# Antibody swaps against a carboxymuconolactone decarboxylase-like protein

The binder covers a patch of helices and loops rich in arginines and acidic residues, with glycines and serines between them. This surface belongs to a carboxymuconolactone decarboxylase-like domain-containing protein from Alphaproteobacteria. The binder is an antibody Fv with a heavy chain (HC) and a light chain (LC). All structures and binding outcomes here are computed, and none has been measured.

Target: MVDADRAQKGRETFRSVIGRDLPERAPSPFTDAARDFVFAEVWSRPGLDRRSRLWITLSCVAAAGAPTAIRTYLHAALDSGEVTMEELREFVLQFAVFQGFPKAAEIEQALHAVAAERG

Starting design: VH: QVQLQQSGAELVKPGASVKLSCKASGYTYTNKYYHWVKQRPGQGLEWIGEIRTQKGKINYNQIFEGKATLTVDKSSTTAYLQLSSLTSEDSAVYYCARDFRALRAFNYWGQGTSVTVSS VL: DIVMTQSPSSLTVTAGEKVTMTCKSSQSLLKKYRNANFLTWYQQIPGQPPKLLIYWADIRESGVPDRFTGSGSGTDFTLTISSVQAEDLAVYYCQNGYSSPYTFGVGTKLELK

The predicted pose of the binder on its target:
């Protein structure tokens, strides 16, 4: 696979996972890795389906407490057609059991905000 | 790149049924929704409905309920449109399309299948 | 259902002229969480399937010439072709991407003198 093909695959996969076009910005090792490896390779691998990868990613960003990533992937999951709001409510409860209720309360509030934004 | 190959032209009698197919190739791991669109000769586009390839979730335009039935073959990445109780009003070109789900924009279209209902 | 109203129904222009056509929706197509209007423009050359030109009202799809510009917000949208070429002779459709049914306008036909 040539570099141009990998970059294009990364942009297409980012669009399908995140639900918007990859922003144009100055190249950096971080942004290159996100486009050319995270999205072009990891999200595209056949060993786990998109839905499974979304659940893993949601769990990781929630545990990290990264508010921008949490909201981004809550919207992305809903936009994908792979995950429902009802399932995300179950996710918050499951998360609370293994990560604690105080941290899960933050995720519950983020989910409420996402639902309100989406109407 | 995704390509959508539709089944061939159909000449059918009033009152009969017909089943059209749409097979995706070049598909990666993106959105799994198929859309169907009707275009009568010299006229505009009408959205018939959408179907998700996994779990078969379906949304119809209500004007096609009872007329159109959407199904998918999970193993072959093929979607189907069945039209029942055919009349001359069903004579049209039928397109299948795929979207980027988050964009709700149809970026991949099949070549169209002509259905002609004549006595 | 969201009704999409396009005008004019047809345009006849000279090559190189600027063309503007409009699309109005019966309700706002703005989704605040994306800050995006879910309005799509398609080009259909006779005998061919529709082709995606513009999504989210003003974002050109890859490979679409920069002479095509989408604009507008809420309920009022415009497609502009800055300098019409012979290959632009087609019918142009807008589509509601906000909610199902994902309805289309009736189209604007572009003809060259």
């Amino acid at each position: 696979m040539v570099d141009a093909d990998r970059a294009q695959k990364g942009r297409e996969t980012f669009r399908s996972v995140i639900g918007r076009d990859l922003p144009e910005r100055a190249p950096s090792p971080f942004t290159d890795a996100a486009r050319d490896f995270v999205f072009a390779e990891v999200w595209s691998r056949p060993g786990l389906d998109r839905r499974s990868r979304l659940w893993i990613t949601l769990s990781c960003v929630a545990a990290a407490g990264a508010p921008t990533a949490i909201r981004t992937y809550l919207h992305a999951a809903l936009d994908s057609g792979e995950v429902t709001m009802e399932e995300l409510r179950e996710f918050v409860l499951q998360f609370a059991v293994f990560q604690g209720f105080p941290k899960a309360a933050e995720i519950e509030q983020a989910l409420h905000a996402v639902a309100a934004e989406r109407g | 790149q995704v390509q959508l190959q539709q089944s061939g032209a159909e000449l059918v009698k009033p009152g009969a049924s017909v089943k059209l197919s749409c097979k995706a190739s070049g598909y990666t791991y993106t959105n799994k929704y198929y859309h169907w669109v009707k275009q009568r000769p010299g006229q505009g586009l009408e959205w018939i409905g959408e179907i998700r390839t996994q779990k078969g979730k379906i949304n119809y335009n209500q004007i096609f309920e009872g007329k159109a039935t959407l199904t998918v073959d999970k193993s072959s990445t093929t979607a189907y449109l069945q039209l029942s109780s055919l009349t001359s009003e069903d004579s049209a070109v039928y397109y299948c399309a795929r979207d980027f789900r988050a964009l709700r924009a149809f970026n991949y279209w099949g070549q169209g299948t002509s259905v002609t209902v004549s006595s | 259902d969201i009704v999409m109203t396009q005008s004019p129904s047809s345009l006849t222009v000279t090559a190189g002229e600027k063309v503007t056509m409009t699309c109005k929706s019966s309700q706002s197509l703005l989704k605040k969480y994306r800050n995006a209007n879910f309005l799509t423009w398609y080009q259909q050359i006779p005998g061919q399937p529709p082709k995606l030109l513009i999504y989210w009202a003003d974002i050109r799809e890859s490979g679409v010439p920069d002479r095509f510009t989408g604009s507008g917000s809420g309920t009022d949208f415009t497609l502009t072709i800055s300098s019409v070429q012979a290959e632009d002779l087609a019918v142009y459709y807008c589509q509601n991407g906000y909610s199902s049914p994902y309805t289309f306008g009736v189209g604007t036909k572009l003809e060259l003198k």

Numbering is sequential along each chain. Binder residues carry HC or LC, and unlabelled residues are the target's.

Initially, LC Y33 and LC R34 converge on D79, while HC F100 and HC L103 lie against R15. HC R52 pairs with E82, and HC Y29 rests on P46. This design is the first running best.

## HC Y to M at position 33, R to Y at 52, L to V at 103; LC Y to N at 33

Predicted binding is reduced, and the variant cannot be placed reliably. The swaps remove the charge that pairs with E82 and the ring lying against H75, D79, E117 and R118. Either loss could matter.

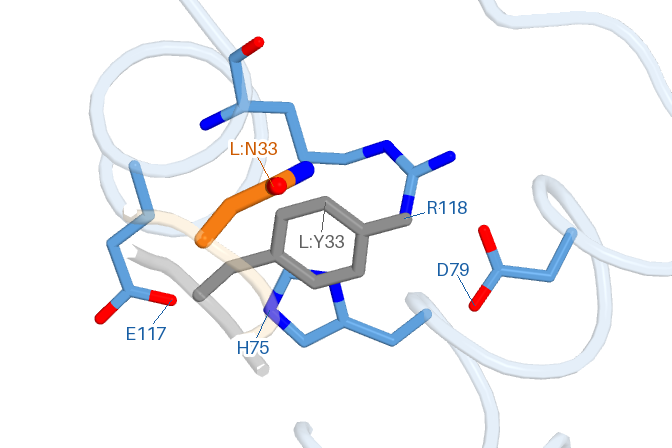
LC Y to N at position 33 on the earlier pose near H75, D79, E117 and R118, with the old side chain gray, the new orange and target residues blue. Here and below, any dashes link polar atoms that lie close in one sampled model; some don't hold up in repeat predictions, and the text doesn't count them.

## HC Y to P at position 29, Y to F at 33; LC Y to F at 33, I to L at 59

The modelled interaction gets weaker, with no dependable pose. Phenylalanine lacks the hydroxyl that LC Y33 can offer D79, and proline may distort the loop over P46.

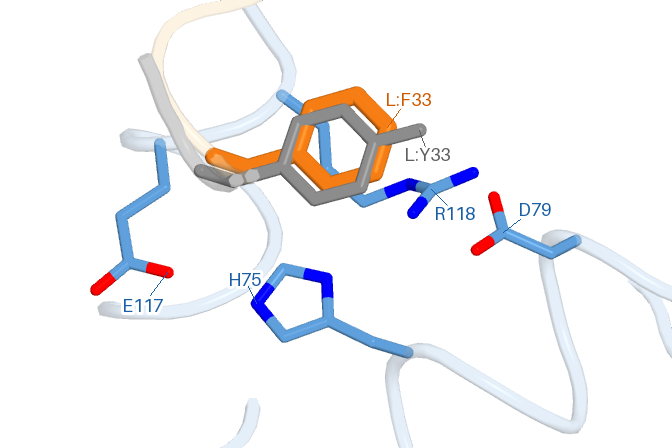
LC Y to F at position 33, near H75 and D79.

## HC Y to A at position 29, T to V at 30, R to L at 52, L to D at 103

This variant reduces predicted binding and leaves the pose uncertain. Possible costs include losing the ring on P46, the salt bridge to E82 and the leucine against R15.

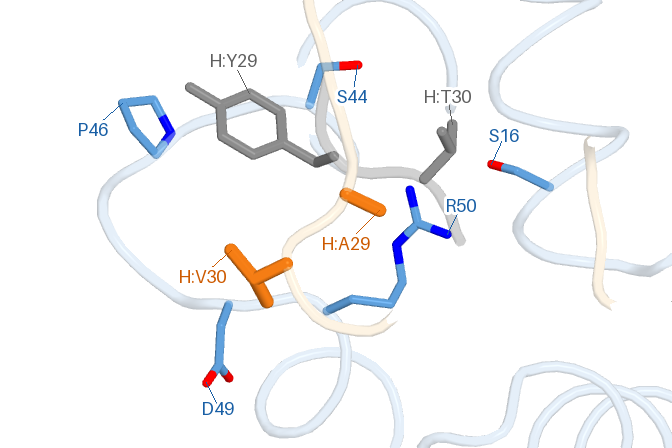
HC Y to A at position 29 and T to V at 30, on the earlier pose near P46 and R50.

## HC Q to R at position 54

Predicted binding is essentially unchanged, so the swap is not kept. The glutamine has no stable contact, whereas arginine lies against R51. Repulsion between their like charges may offset the added packing.

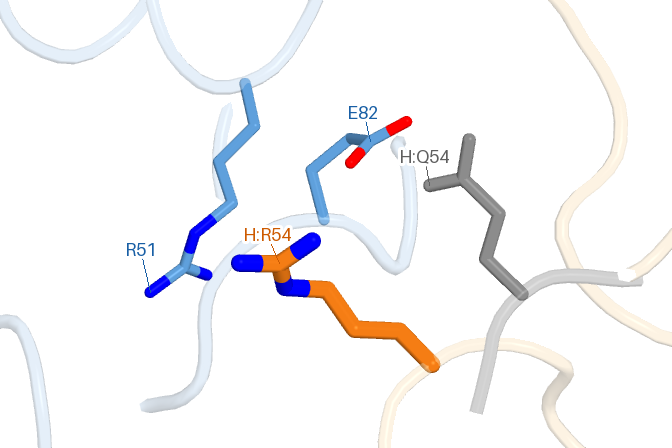
HC Q to R at position 54, near R51 and E82.

## HC Y to I at position 29, N to Q at 31, Y to H at 33, R to Y at 52

The modelled interaction holds about level, and the running best stays. HC I29 loses the P46 contact, and HC Y52 rests on G81 without the E82 salt bridge. New bonds from HC Q31 to the S80 backbone and from HC K55 to E87 may compensate.

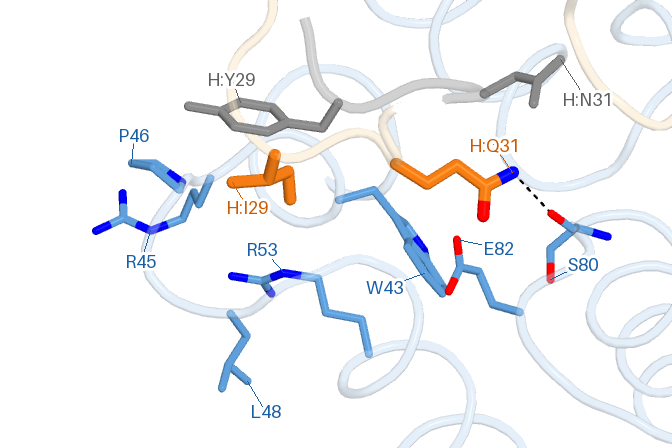
HC Y to I at position 29 and N to Q at 31, near P46 and S80.

## HC A to R at position 102, L to R at 103; LC R to Y at 34, W to K at 56

Predicted binding is reduced, and no trustworthy pose emerges. Tyrosine cannot keep the D79 salt bridge, and positive charges replace the hydrophobic partners of R15 and R20, plausibly repelling both.

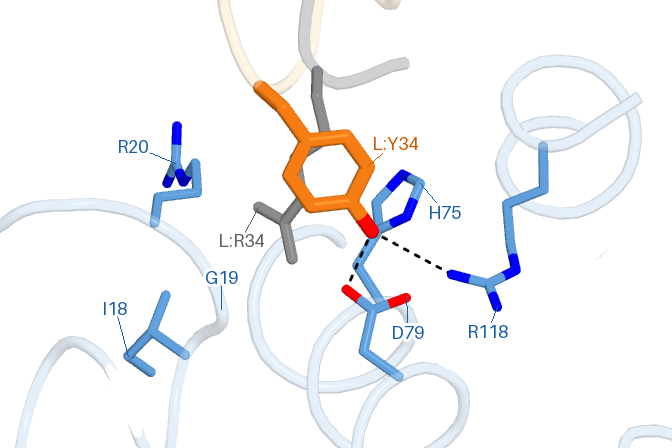
LC R to Y at position 34, near G19, R20 and D79.

## HC Y to R at position 29, Q to L at 54, R to Q at 101, L to I at 103

The modelled interaction weakens. Side chains touching P46, S80 and R15 change together, and without a reliable structure the cause stays open.

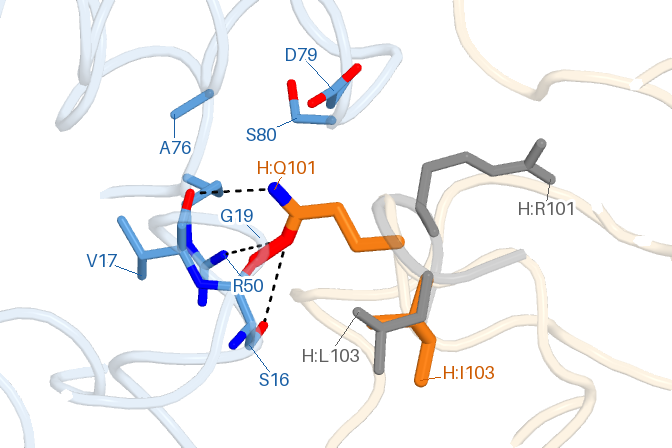
HC R to Q at position 101 and L to I at 103, near S16 and S80.

## HC Y to A at position 29, Q to N at 54, R to I at 101; LC R to T at 34

Predicted binding is reduced and placement is uncertain. Short, neutral threonine cannot reproduce the salt bridge from LC R34 to D79, though the changes facing P46 and S80 may also contribute.

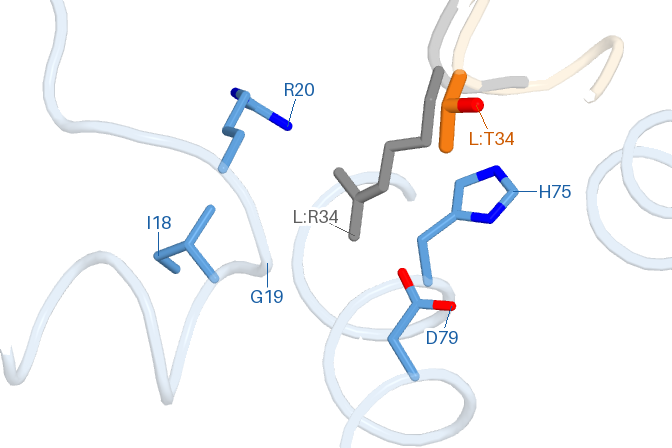
LC R to T at position 34, on the earlier pose near I18 and D79.

## HC F to D at position 100

Predicted binding is greatly improved, and this variant becomes the running best. Phenylalanine lies across R15 and S16, whereas aspartate hydrogen-bonds to S16. A small acid probably suits this polar, positively charged spot better than a bulky ring.

Other contacts adjust too. HC A102 settles against S16, and HC Y29 bonds to the S44 backbone. LC R34 gives up its I18 backbone bond but escapes the like charge of R20.

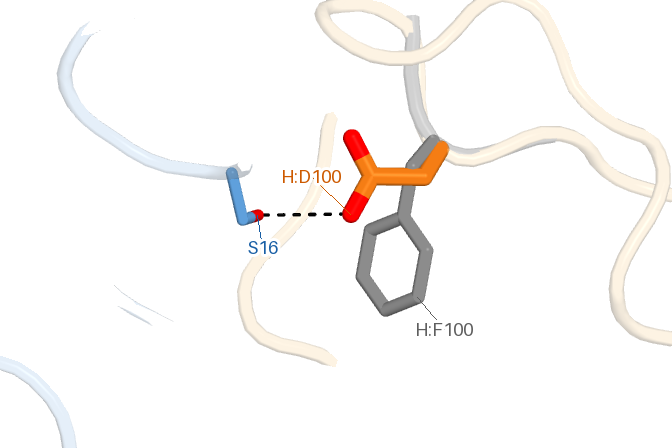
HC F to D at position 100 beside S16, with the old binder laid onto the new pose.

## HC N to R at position 31, L to F at 103; LC Y to S at 33, R to T at 34

The modelled interaction gets much weaker, with no credible pose. Both side chains bonding to D79 are shortened, a likely cost. Keeping HC D100 is not enough to offset these swaps.

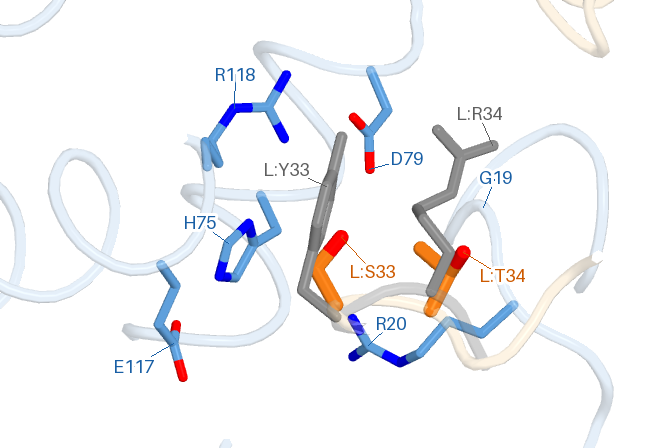
LC Y to S at position 33 and R to T at 34, on the earlier pose near D79 and R118.

## HC Y to F at position 27, R to Y at 52; LC Y to V at 55, S to T at 62

Predicted binding is reduced. HC F27 loses the P46 contact, and LC V55 loses both packing and a hydrogen bond with R15. HC Y52 preserves the G81 backbone bond and LC T62 gains bonds to E12, apparently too little to compensate.

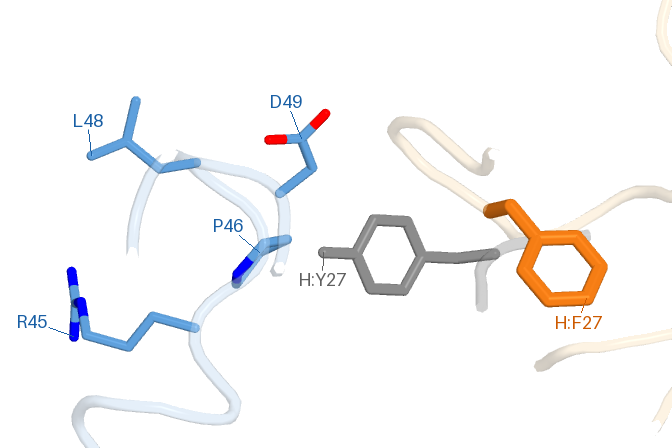
HC Y to F at position 27, near R45 and P46.

## HC N to T at position 31, Y to F at 33, D to E at 99; LC D to S at 58

The modelled interaction gets stronger, and all four swaps join the running best. HC T31 keeps its backbone bond to E82 and adds another through its hydroxyl. HC F33 rests on G81, where the tyrosine had no lasting contact. The other two residues make no steady contact, so the gain may arise around G81 and E82, although no swap is isolated.

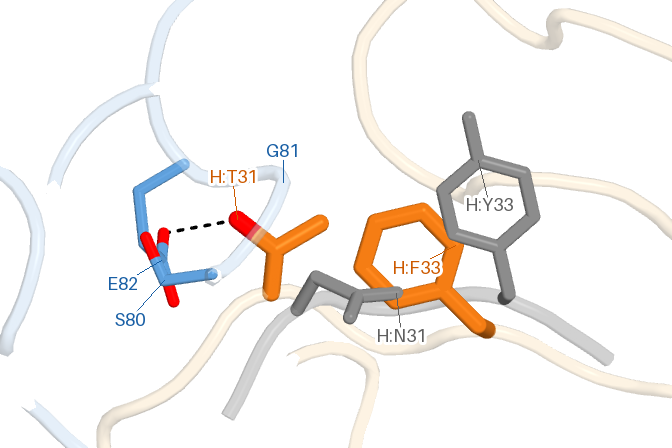
HC N to T at position 31 and Y to F at 33, near G81 and E82.

## HC K to L at position 32, R to N at 52, K to D at 55; LC Y to H at 98

These swaps reduce predicted binding. HC N52 drops the bonds to the G81 and E82 backbones, and charge reversal at HC position 55 removes the E87 salt bridge. HC Y27 and HC Y29 also lose their bonds to the P46 and R50 backbones.

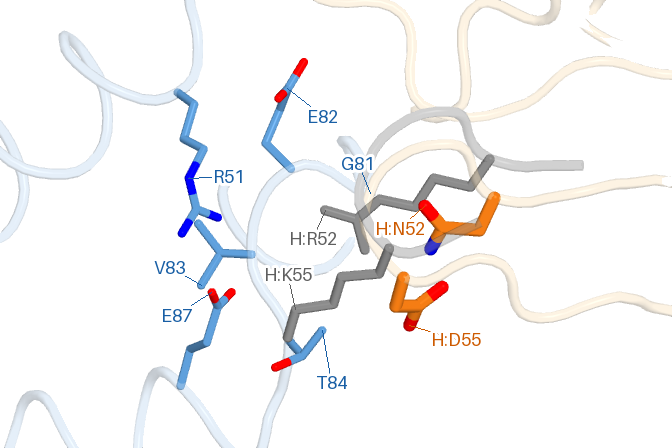
HC R to N at position 52 and K to D at 55, near E82 and E87.

## HC R to L at position 52, K to R at 55, D to R at 100, R to K at 101

Predicted binding is sharply reduced. HC R55 still pairs with E87, but HC L52 loses the bonds to the target backbone and HC R100 only grazes S16. HC K101 trades S80 for the like-charged R50. The lost S16 bond and positive charge near target arginines are plausible causes.

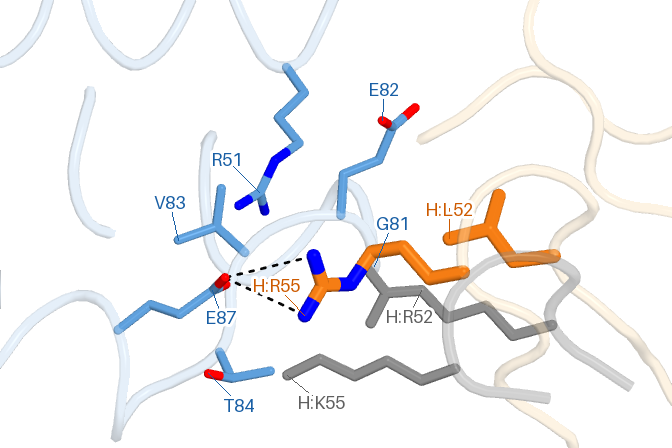
HC R to L at position 52 and K to R at 55, near R51, E82 and E87.

## HC Y to T at position 29, R to N at 52; LC R to Q at 34, W to D at 56

The modelled interaction is far weaker, and the pose is unresolved. Glutamine lacks the charge to pair with D79. Aspartate probably cannot replace the broad ring that LC W56 lays against R15, G19 and R20, despite complementing their charge.

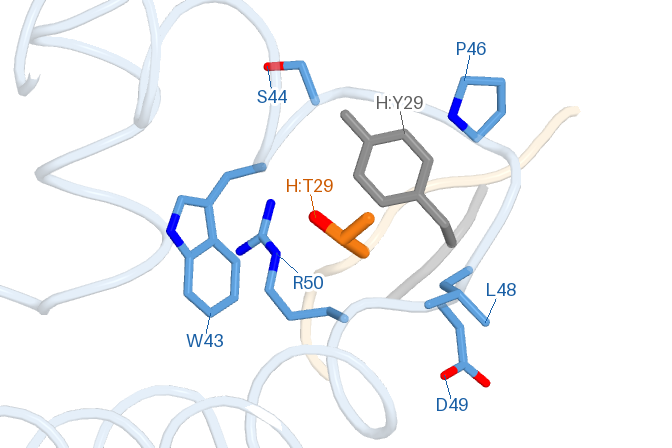
HC Y to T at position 29, on the earlier pose near S44, D49 and R50.

## HC Q to R at position 54, K to D at 55, D to F at 100; LC S to K at 99

Predicted binding is greatly reduced, and the binder shifts. HC R54 gains a salt bridge to E82, but the E87 bridge and the S16 hydrogen bond disappear. Restoring phenylalanine likely explains part of the drop, given the earlier single swap.

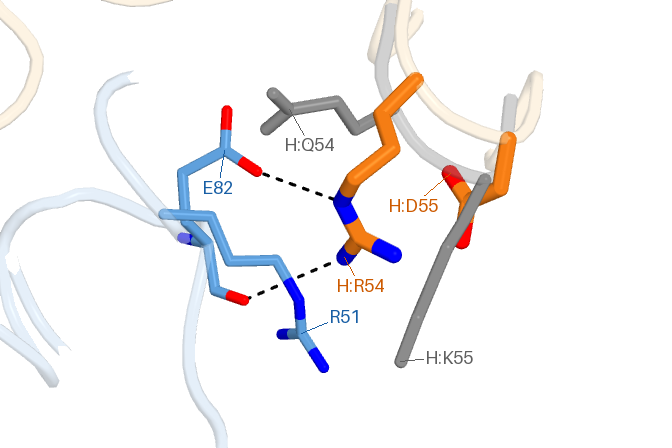
HC Q to R at position 54 and K to D at 55 near R51 and E82, with the old binder laid onto the new pose.

## HC R to N at position 52, Q to R at 54; LC E to A at 61, S to L at 100

Predicted binding is improved, and all four swaps are kept. HC N52 sheds both the bonds to the target backbone and the like charge near R51, while HC R54 now lies against R51. Neither LC position holds a target contact before or after, though LC W56 gains packing with D21. These contacts do not clearly explain the gain.

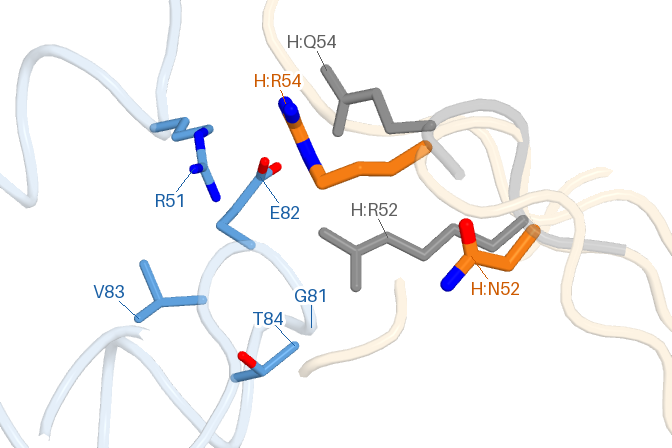
HC R to N at position 52 and Q to R at 54, near R51, G81 and E82.

## The resulting design

That last variant is the overall best, with predicted binding greatly improved over the start. It carries HC T31, F33, N52, R54, E99 and D100, plus LC S58, A61 and L100.

Final design: VH: QVQLQQSGAELVKPGASVKLSCKASGYTYTTKFYHWVKQRPGQGLEWIGEINTRKGKINYNQIFEGKATLTVDKSSTTAYLQLSSLTSEDSAVYYCAREDRALRAFNYWGQGTSVTVSS VL: DIVMTQSPSSLTVTAGEKVTMTCKSSQSLLKKYRNANFLTWYQQIPGQPPKLLIYWASIRASGVPDRFTGSGSGTDFTLTISSVQAEDLAVYYCQNGYSLPYTFGVGTKLELK

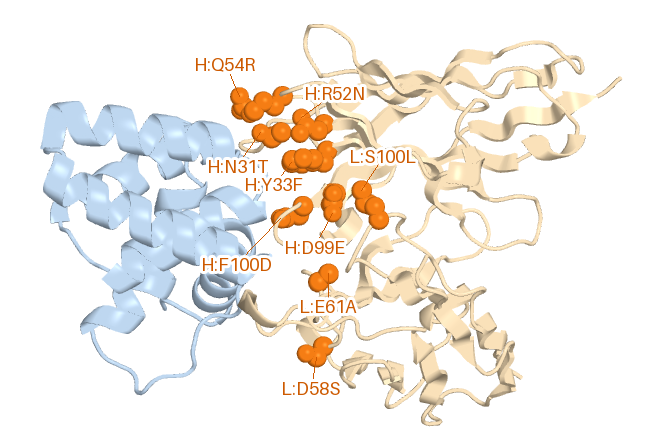
The final complex, with the target pale blue, the binder pale orange and side chains that differ from the start as orange spheres.

## What this target wants

The predictions most clearly favor aspartate at HC position 100, bonding to S16. With less certainty, because the swaps come together, they favor a small hydroxyl at HC position 31 for E82 and a phenyl ring at HC position 33 over G81.

They also favor keeping aromatic, hydrogen-bonding LC Y33 and positive LC R34 at D79, and hydrophobic HC L103 against R15. Every variant altering one of these lacks a reliable pose, though always alongside other swaps. Aromatics support the rest of the modelled interface: LC Y55 and LC W56 at R15, and HC Y27 and HC Y29 around P46. HC position 52 tolerates losing arginine in some combinations.

The predictions disfavor phenylalanine at HC position 100. More tentatively, they disfavor added positive charge facing R15, S16 and R20, an acid at HC position 55 opposite E87, and shortening the side chains that hold D79.